Biochemist: The target is a putative bacterial pterin-4-alpha-carbinolamine dehydratase.

Target sequence: MAQLDDTDRQTLETVLFPRGWQRDGETLKRTYRFADFVQAFGWMNQVALVAERINHHPEWRNVWNRVEVTLTTHDAGGLTAKDVALAQAMEQLAMPFLADRTA

Starting nanobody, numbered sequentially along its chain: EVQLVESGGGLVQPGGSLTLSCAASGFTDGILRMAWYRQAPGKKRELVAYIFFFGVTNYMKSVKGRFTISRDNAKNSVYLQMNSLRAEDTAVYYCAAIGHDSSRDYWGQGTLVTVSS

Backbone model:
């Protein structure tokens, strides 16, 4: 059974939702927009290393500079701490690219 | 078996410092995330700070800039450095952790911090 603890719920409310993540039923979703394809794909490669390390992989699609992300834990039928952890990693890894943009 | 043991609580004057420690054992795949909570008498337990295995941290507003969470993988320990302590920081502090299997939270027994003149 999927469960989020108090730490995960507070992370969603205070960190992830303000940065553009939203909960859609049993999923977490965000779309990232980078300056160009190279930055988007470079970011995806960095995320892939973290995803492999925690054995938890995103559903995502990339069109040019845009990456649409959906996170869920299929085995648990919903969200788990791994979804929150991967979203946090995505945010941390995106900072250098998104900080270059004025908005 | 998984165990979390807090230590480092005590009595300190306002403006003082304390370091809390949480020693973890029994996590076969390591710790995905560690958090410190606190509960003052008559109040709800509240999240103070957390740290993920890859180093991302966060803090509640009232402690940001005064408290620092850190970890030492060699000792399987996580620390909460508390500086510029105030009377409002008085509480029992709990360490909570979840492993990479994400099956459940584990909790320590708590350590009391009293900030008083």
């Amino acid at each position: 059974m999927a469960q989020l603890d108090d730490t995960d719920r507070q992370t969603l409310e205070t960190v992830l939702f303000p940065r553009g993540w939203q909960r859609d039923g049993e999923t977490l979703k965000r779309t990232y927009r980078f300056a160009d394809f190279v930055q988007a794909f470079g970011w995806m490669n960095q995320v892939a290393l973290v995803a492999e390390r925690i054995n938890h992989h995103p559903e995502w699609r990339n069109v040019w500079n845009r990456v649409e992300v959906t996170l869920t834990t299929h085995d648990a039928g919903g969200l788990t701490a791994k979804d929150v952890a991967l979203a946090q990693a995505m945010e941390q890894l995106a900072m250098p690219f998104l900080a270059d943009r004025t908005a | 078996e998984v165990q979390l043991v807090e230590s480092g609580g005590g009595l300190v004057q306002p403006g003082g410092s304390l370091t809390l420690s949480c020693a973890a054992s029994g996590f076969t795949d390591g710790i995905l995330r560690m958090a410190w909570y606190r509960q003052a008498p008559g109040k709800k337990r509240e999240l103070v700070a957390y740290i993920f295995f890859f180093g991302v941290t966060n803090y509640m507003k009232s402690v940001k800039g005064r408290f620092t969470i850190s970890r030492d993988n060699a000792k399987n320990s996580v620390y909460l450095q508390m500086n510029s302590l105030r009377a409002e920081d008085t509480a029992v502090y709990y360490c909570a952790a979840i492993g990479h299997d994400s099956s459940r939270d584990y909790w320590g027994q708590g350590t009391l911090v009293t900030v008083s003149s």

Structural biologist: All the structures and binding changes we discuss are computed predictions, not experimental observations.

Biochemist: The first round makes H100L in the binder's CDR3. What happens?

Structural biologist: Predicted binding is stronger, so this becomes the template, the design that further substitutions build on. Histidine and leucine both rest against target I54 and make a backbone hydrogen bond with target K82. Leucine is probably a better partner for the nonpolar I54, and the gain comes even though binder I98 loses its packing against target A81.

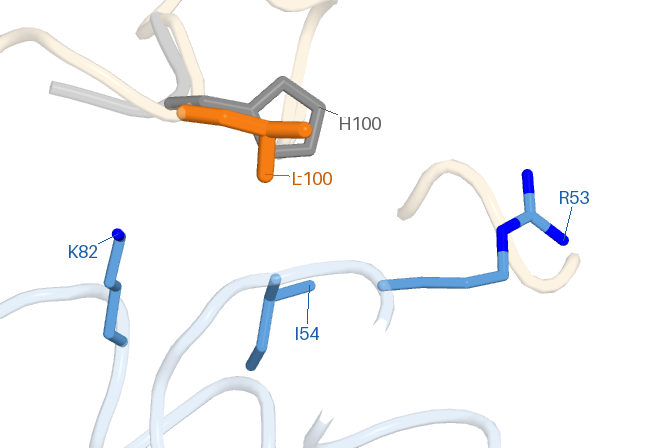
H100L beside target R53, I54 and K82, with the old side chain in gray, the new one in orange and target residues in blue. These views use one predicted model apiece and draw its polar contacts as dashes; a bond that most other predictions lack is treated as absent in the text.

Biochemist: What does N58Y do in CDR2?

Structural biologist: Predicted affinity increases, and Y58 joins the template. The asparagine only grazes target T14 and V15, whereas tyrosine lies against V15 and hydrogen bonds to target Q10. Its longer reach, with a ring and a polar tip, seems to suit this mixed patch of helix. Elsewhere, binder D105 stops packing against target D5.

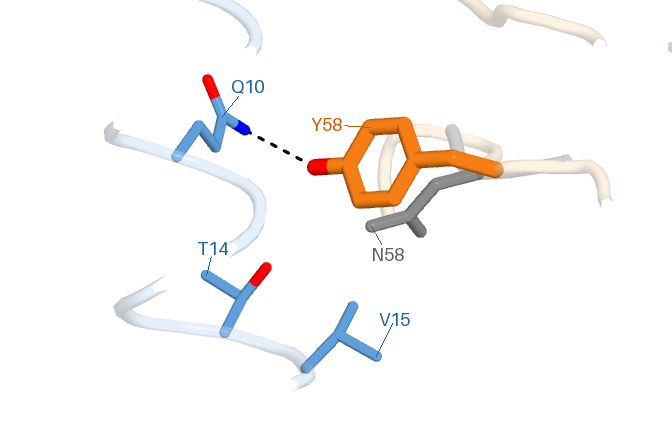
N58Y with target Q10, T14 and V15.

Biochemist: How does I98R fare in CDR3?

Structural biologist: It ranks worse, so I98 stays. The isoleucine just brushes target A81, while arginine forms a salt bridge with target D5. However, binder L32 loses its contact with target K82. The new charge pair may be worth less than the packing it disturbs.

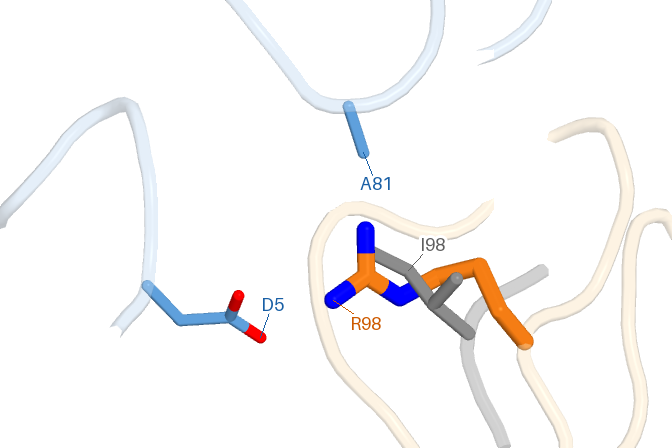
I98R with target D5 and A81.

Biochemist: And R33Y, in CDR1?

Structural biologist: Predicted binding is much weaker, and the template keeps arginine. R33 forms salt bridges with target D5 and D8 and leans on T7. Neutral tyrosine cannot make those bridges, and the nanobody is modelled in a different pose, with Y33 against target R53 and I54. This suggests that the charge pairing helps orient the whole binder.

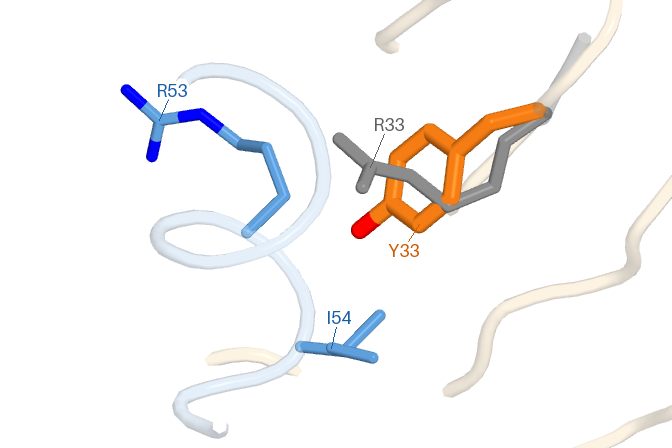
R33Y with target R53 and I54, the old binder superimposed on the new pose.

Biochemist: What comes of the charge reversal D105R in CDR3?

Structural biologist: Predicted affinity is essentially unchanged, and the substitution is not carried forward. Binder D105 sits near target D5, another negative charge. Arginine instead packs against D5 and forms salt bridges with it and with target D6. That looks favorable, so the contacts do not explain the lack of gain. Possibly the cost of pulling charged groups out of water offsets their attraction.

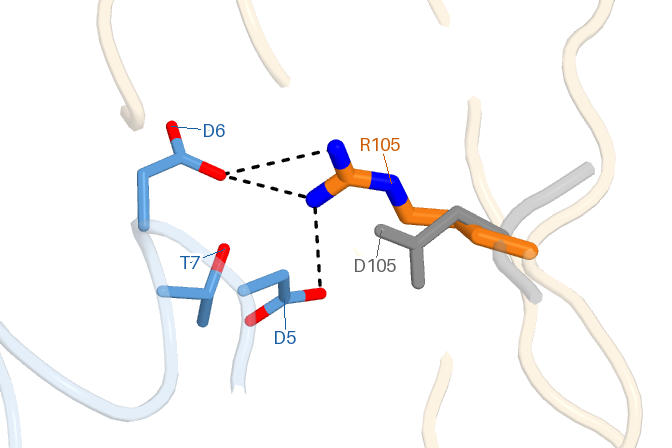
D105R with target D5, D6 and T7.

Biochemist: The next round is R33Q. What is the result?

Structural biologist: It is predicted to impair binding severely and is dropped. Glutamine is long and polar but has no positive charge to pair with target D5 and D8. No reliable binding pose emerges, which fits the idea of R33 as an anchor.

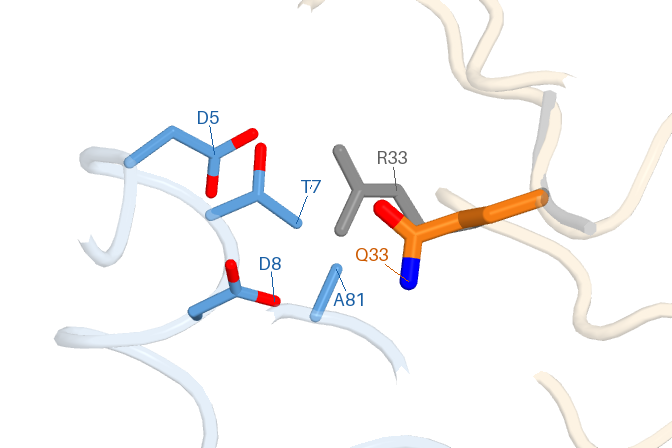
R33Q with target D5, T7, D8 and A81, the variant overlaid on the earlier design's pose.

Biochemist: What about Y58S in CDR2?

Structural biologist: That ranks far worse, so Y58 remains. The binder's placement becomes too uncertain to assign contacts to the serine. It retains a hydroxyl, but is presumably too short to reproduce the tyrosine's hydrogen bond to target Q10 or its packing against V15.

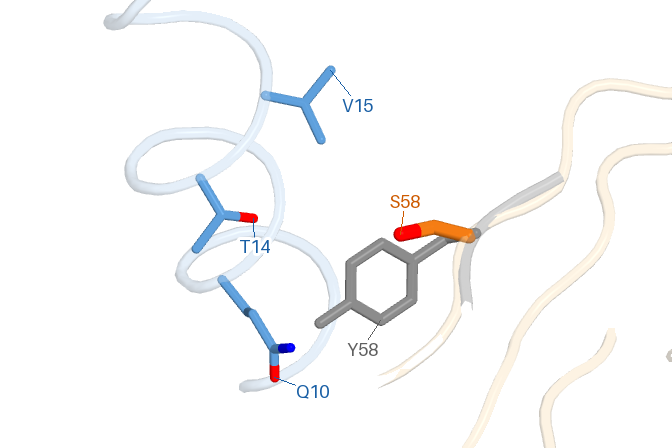
Y58S with target Q10, T14 and V15.

Biochemist: How does F54V, in the same loop, compare with the template?

Structural biologist: Predicted affinity decreases sharply, and the template stands. Binder F54 covers a nonpolar patch formed by target V50, A85 and A89. With valine, the complex cannot be modelled with confidence. Valine is hydrophobic too, but probably too small to span that patch.

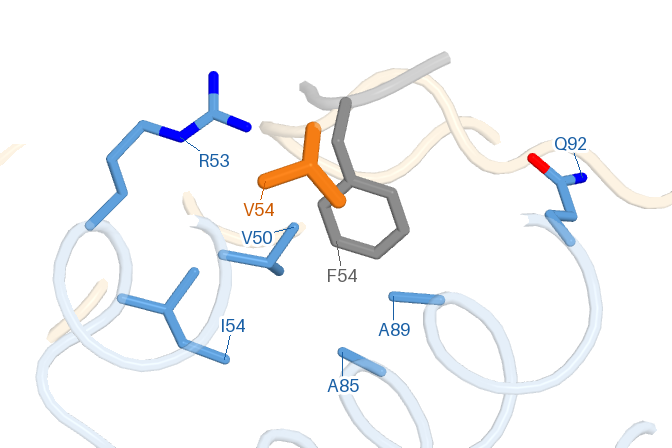
F54V with target V50, R53, I54, A85, A89 and Q92.

Biochemist: And next door, F53W?

Structural biologist: Predicted binding is far weaker, so F53 is retained. Its ring lies against target R53 and I54, while the tryptophan variant has no dependable pose. The larger indole may not fit the same space, though I cannot point to a particular clash.

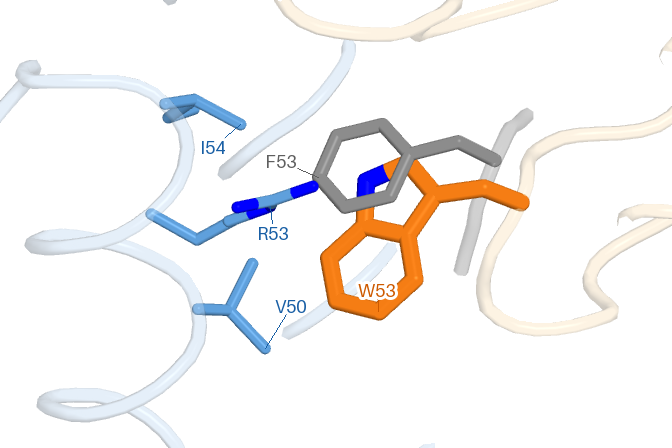
F53W with target V50, R53 and I54.

Biochemist: What does D29W do in CDR1?

Structural biologist: It ranks much worse and is set aside. Binder D29 has no consistent contact with the target, yet the variant cannot be placed reliably, so contacts do not account for this. One possibility is that replacing a small charged residue with a bulky aromatic changes the shape of the loop carrying binder L32 and R33.

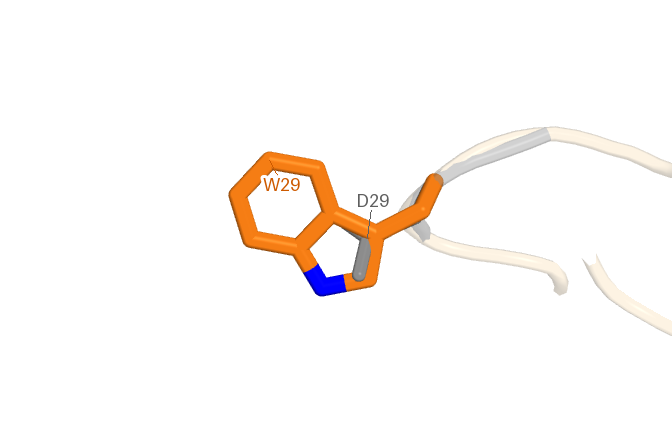
D29W, with the variant overlaid on the earlier design's pose and no target residue near enough to be drawn.

Biochemist: Back in CDR2, what is the effect of Y50M?

Structural biologist: There is a large decrease in predicted affinity, and Y50 stays. The tyrosine rests on target T7 and hydrogen bonds to target T11 and Q88. Methionine gives no trustworthy pose. It offers flexible nonpolar bulk but no hydroxyl, so it probably cannot satisfy those polar partners.

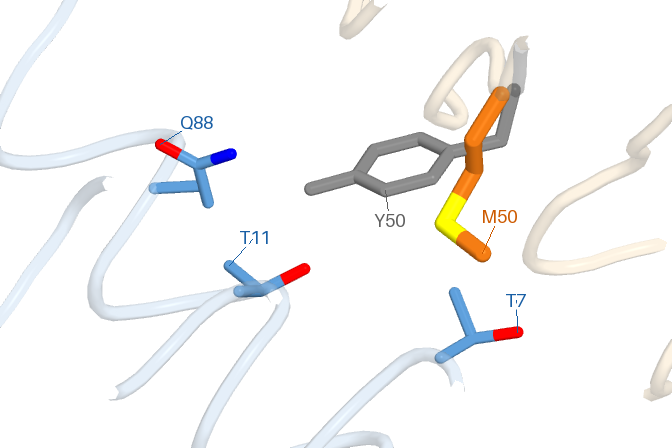
Y50M with target T7, T11 and Q88, the variant placed on the earlier design's pose.

Biochemist: How does the round with F54L turn out?

Structural biologist: Leucine is predicted to impair binding greatly, so it is not adopted. As with valine, the binding geometry is left uncertain. Leucine is closer to phenylalanine in size, which suggests that target V50, A85 and A89 favor the reach and flat face of the ring over hydrophobicity alone.

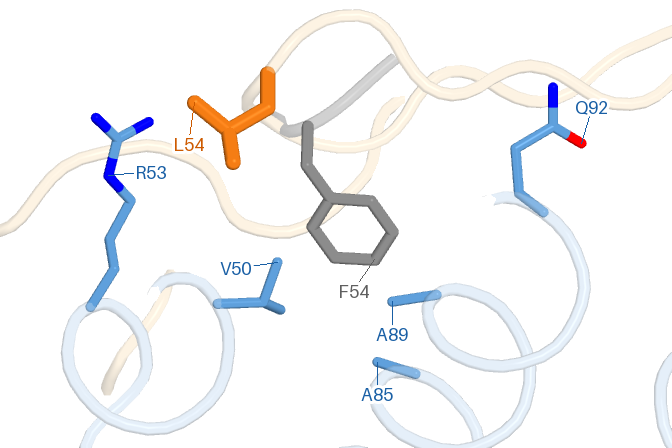
F54L with target V50, R53, A85, A89 and Q92.

Biochemist: And Y50F?

Structural biologist: Predicted binding is much weaker, leaving the template as it is. Phenylalanine keeps the ring that could lie on target T7 and removes only the hydroxyl, yet no convincing pose results. Together with Y50M, this points to the hydrogen bonds with target T11 and Q88 as a key part of what Y50 provides.

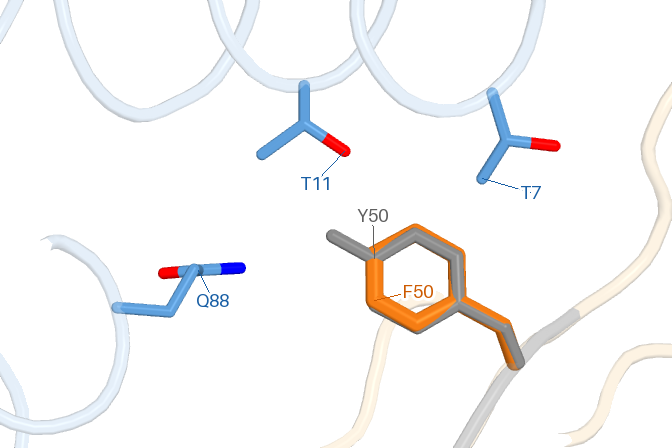
Y50F with target T7, T11 and Q88, the variant superimposed on the earlier design's pose.

Biochemist: What happens with F52Y, also in CDR2?

Structural biologist: Predicted affinity increases greatly, and Y52 enters the template. Either ring sits against target A85 and Q88, and no new hydrogen bond is identified. Elsewhere, binder F54 gains contact with target Q88, and binder D105 again packs against target D5. The hydroxyl may help the interface settle more snugly, but these modest changes do not fully explain so large a gain.

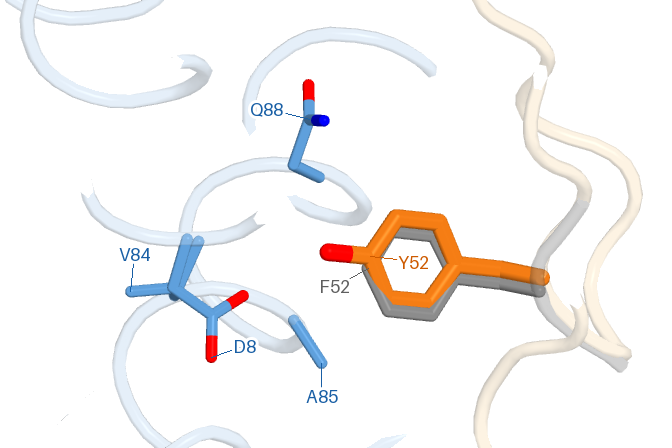
F52Y with target D8, V84, A85 and Q88.

Biochemist: On that template, what does L32A do in CDR1?

Structural biologist: It ranks far worse and is discarded. Binder L32 nestles against target A81, K82 and A85, along one side of a helix. The alanine variant has no well-defined pose, perhaps because a methyl group cannot fill that space.

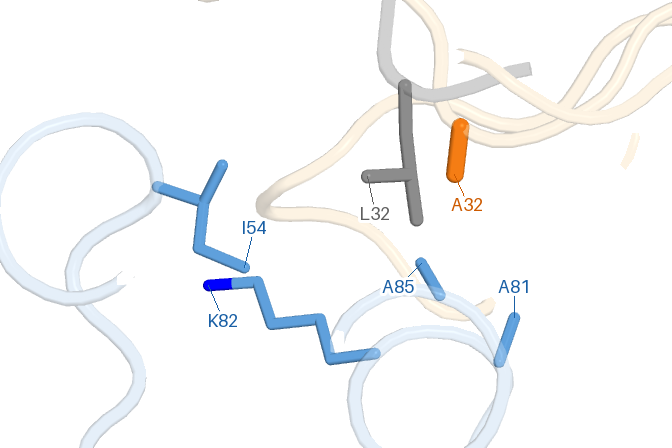
L32A with target I54, A81, K82 and A85.

Biochemist: And L32I at the same position?

Structural biologist: Predicted binding is again much weaker, so leucine remains. Isoleucine only skims target K82 and A85. Packing is also lost between binder L47 and target Q10, binder V56 and target Q88, and binder Y58 and target V15. Isoleucine has leucine's volume but branches nearer the backbone, so shape appears to matter here, with effects across the interface.

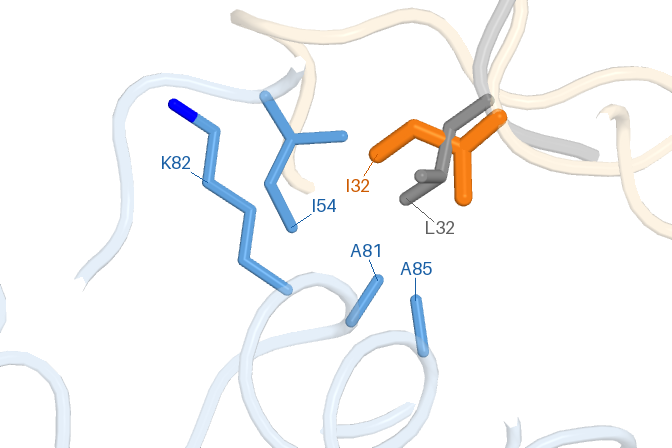
L32I with target I54, A81, K82 and A85.

Biochemist: How does R33T fare?

Structural biologist: Predicted affinity decreases steeply, and R33 is kept. The salt bridges to target D5 and D8 disappear, and the binder takes a different pose, where T33 hydrogen bonds to target Q46, including through the backbone. Tyrosine, glutamine and threonine differ in shape but all lack positive charge, which is the likeliest common cause.

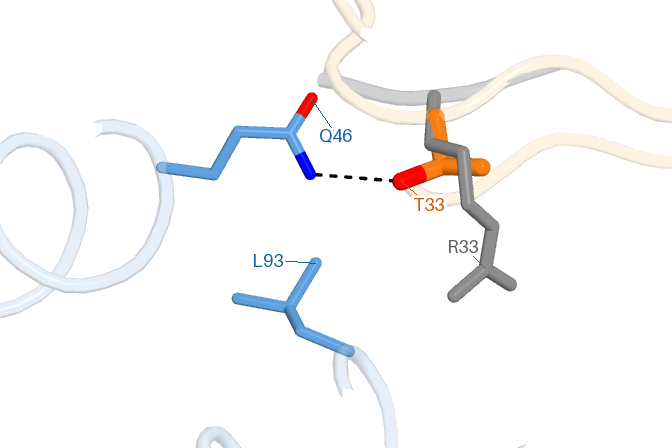
R33T with target Q46 and L93, the old binder overlaid on the new pose.

Biochemist: What does F54V do now that Y52 is in the template?

Structural biologist: It is predicted to impair binding heavily here too, and is not kept. In this template, F54 touches target V50, A85, Q88 and A89. Valine reaches only V50, and binder F53 loses its contact with target I54. That supports the inference that position 54 needs a broad ring.

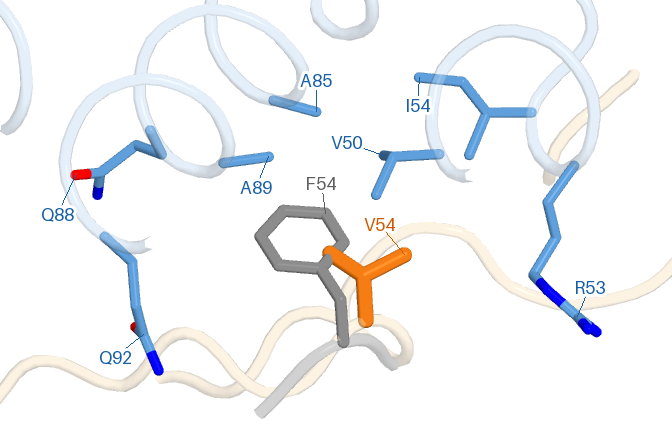
F54V with target V50, R53, I54, A85, Q88, A89 and Q92.

Biochemist: Which design is best overall?

Structural biologist: The one carrying H100L, N58Y and F52Y. It ranks far better than the starting nanobody, and its interface is predicted with confidence.

Final sequence: EVQLVESGGGLVQPGGSLTLSCAASGFTDGILRMAWYRQAPGKKRELVAYIYFFGVTYYMKSVKGRFTISRDNAKNSVYLQMNSLRAEDTAVYYCAAIGLDSSRDYWGQGTLVTVSS

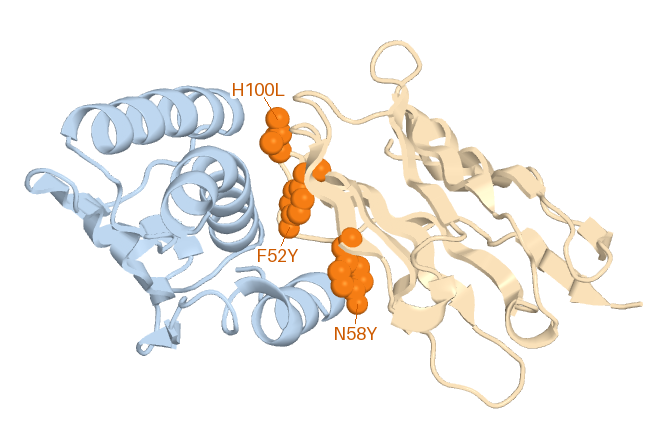
The whole final complex, with the target in pale blue, the binder in pale orange and the side chains that differ from the start as orange spheres.

Biochemist: So what does this target want from a binder?

Structural biologist: On the polar side, the predictions favor arginine at binder position 33 to pair with target D5 and D8, and tyrosine at 50 to hydrogen bond with target T11 and Q88. They also favor tyrosine at 58, reaching target Q10 and V15.

For packing, they favor closely matched shapes in the binder: leucine at 32 against target A81, K82 and A85, tyrosine at 52 against A85 and Q88, phenylalanine at 53 against R53 and I54, phenylalanine at 54 across V50, A85, Q88 and A89, and leucine at 100 beside I54. Binder Y37, L47 and V56 also make contact, though no round tests them.

The predictions argue against removing the binder's charge at 33 or hydroxyl at 50, shrinking 32, 54 or 58, moving the branch at 32, or putting tryptophan at 29 or 53. Extra salt bridges to target D5 from binder 98 or 105 bring no predicted gain. What they favor is keeping the polar anchors and refining the fit around them.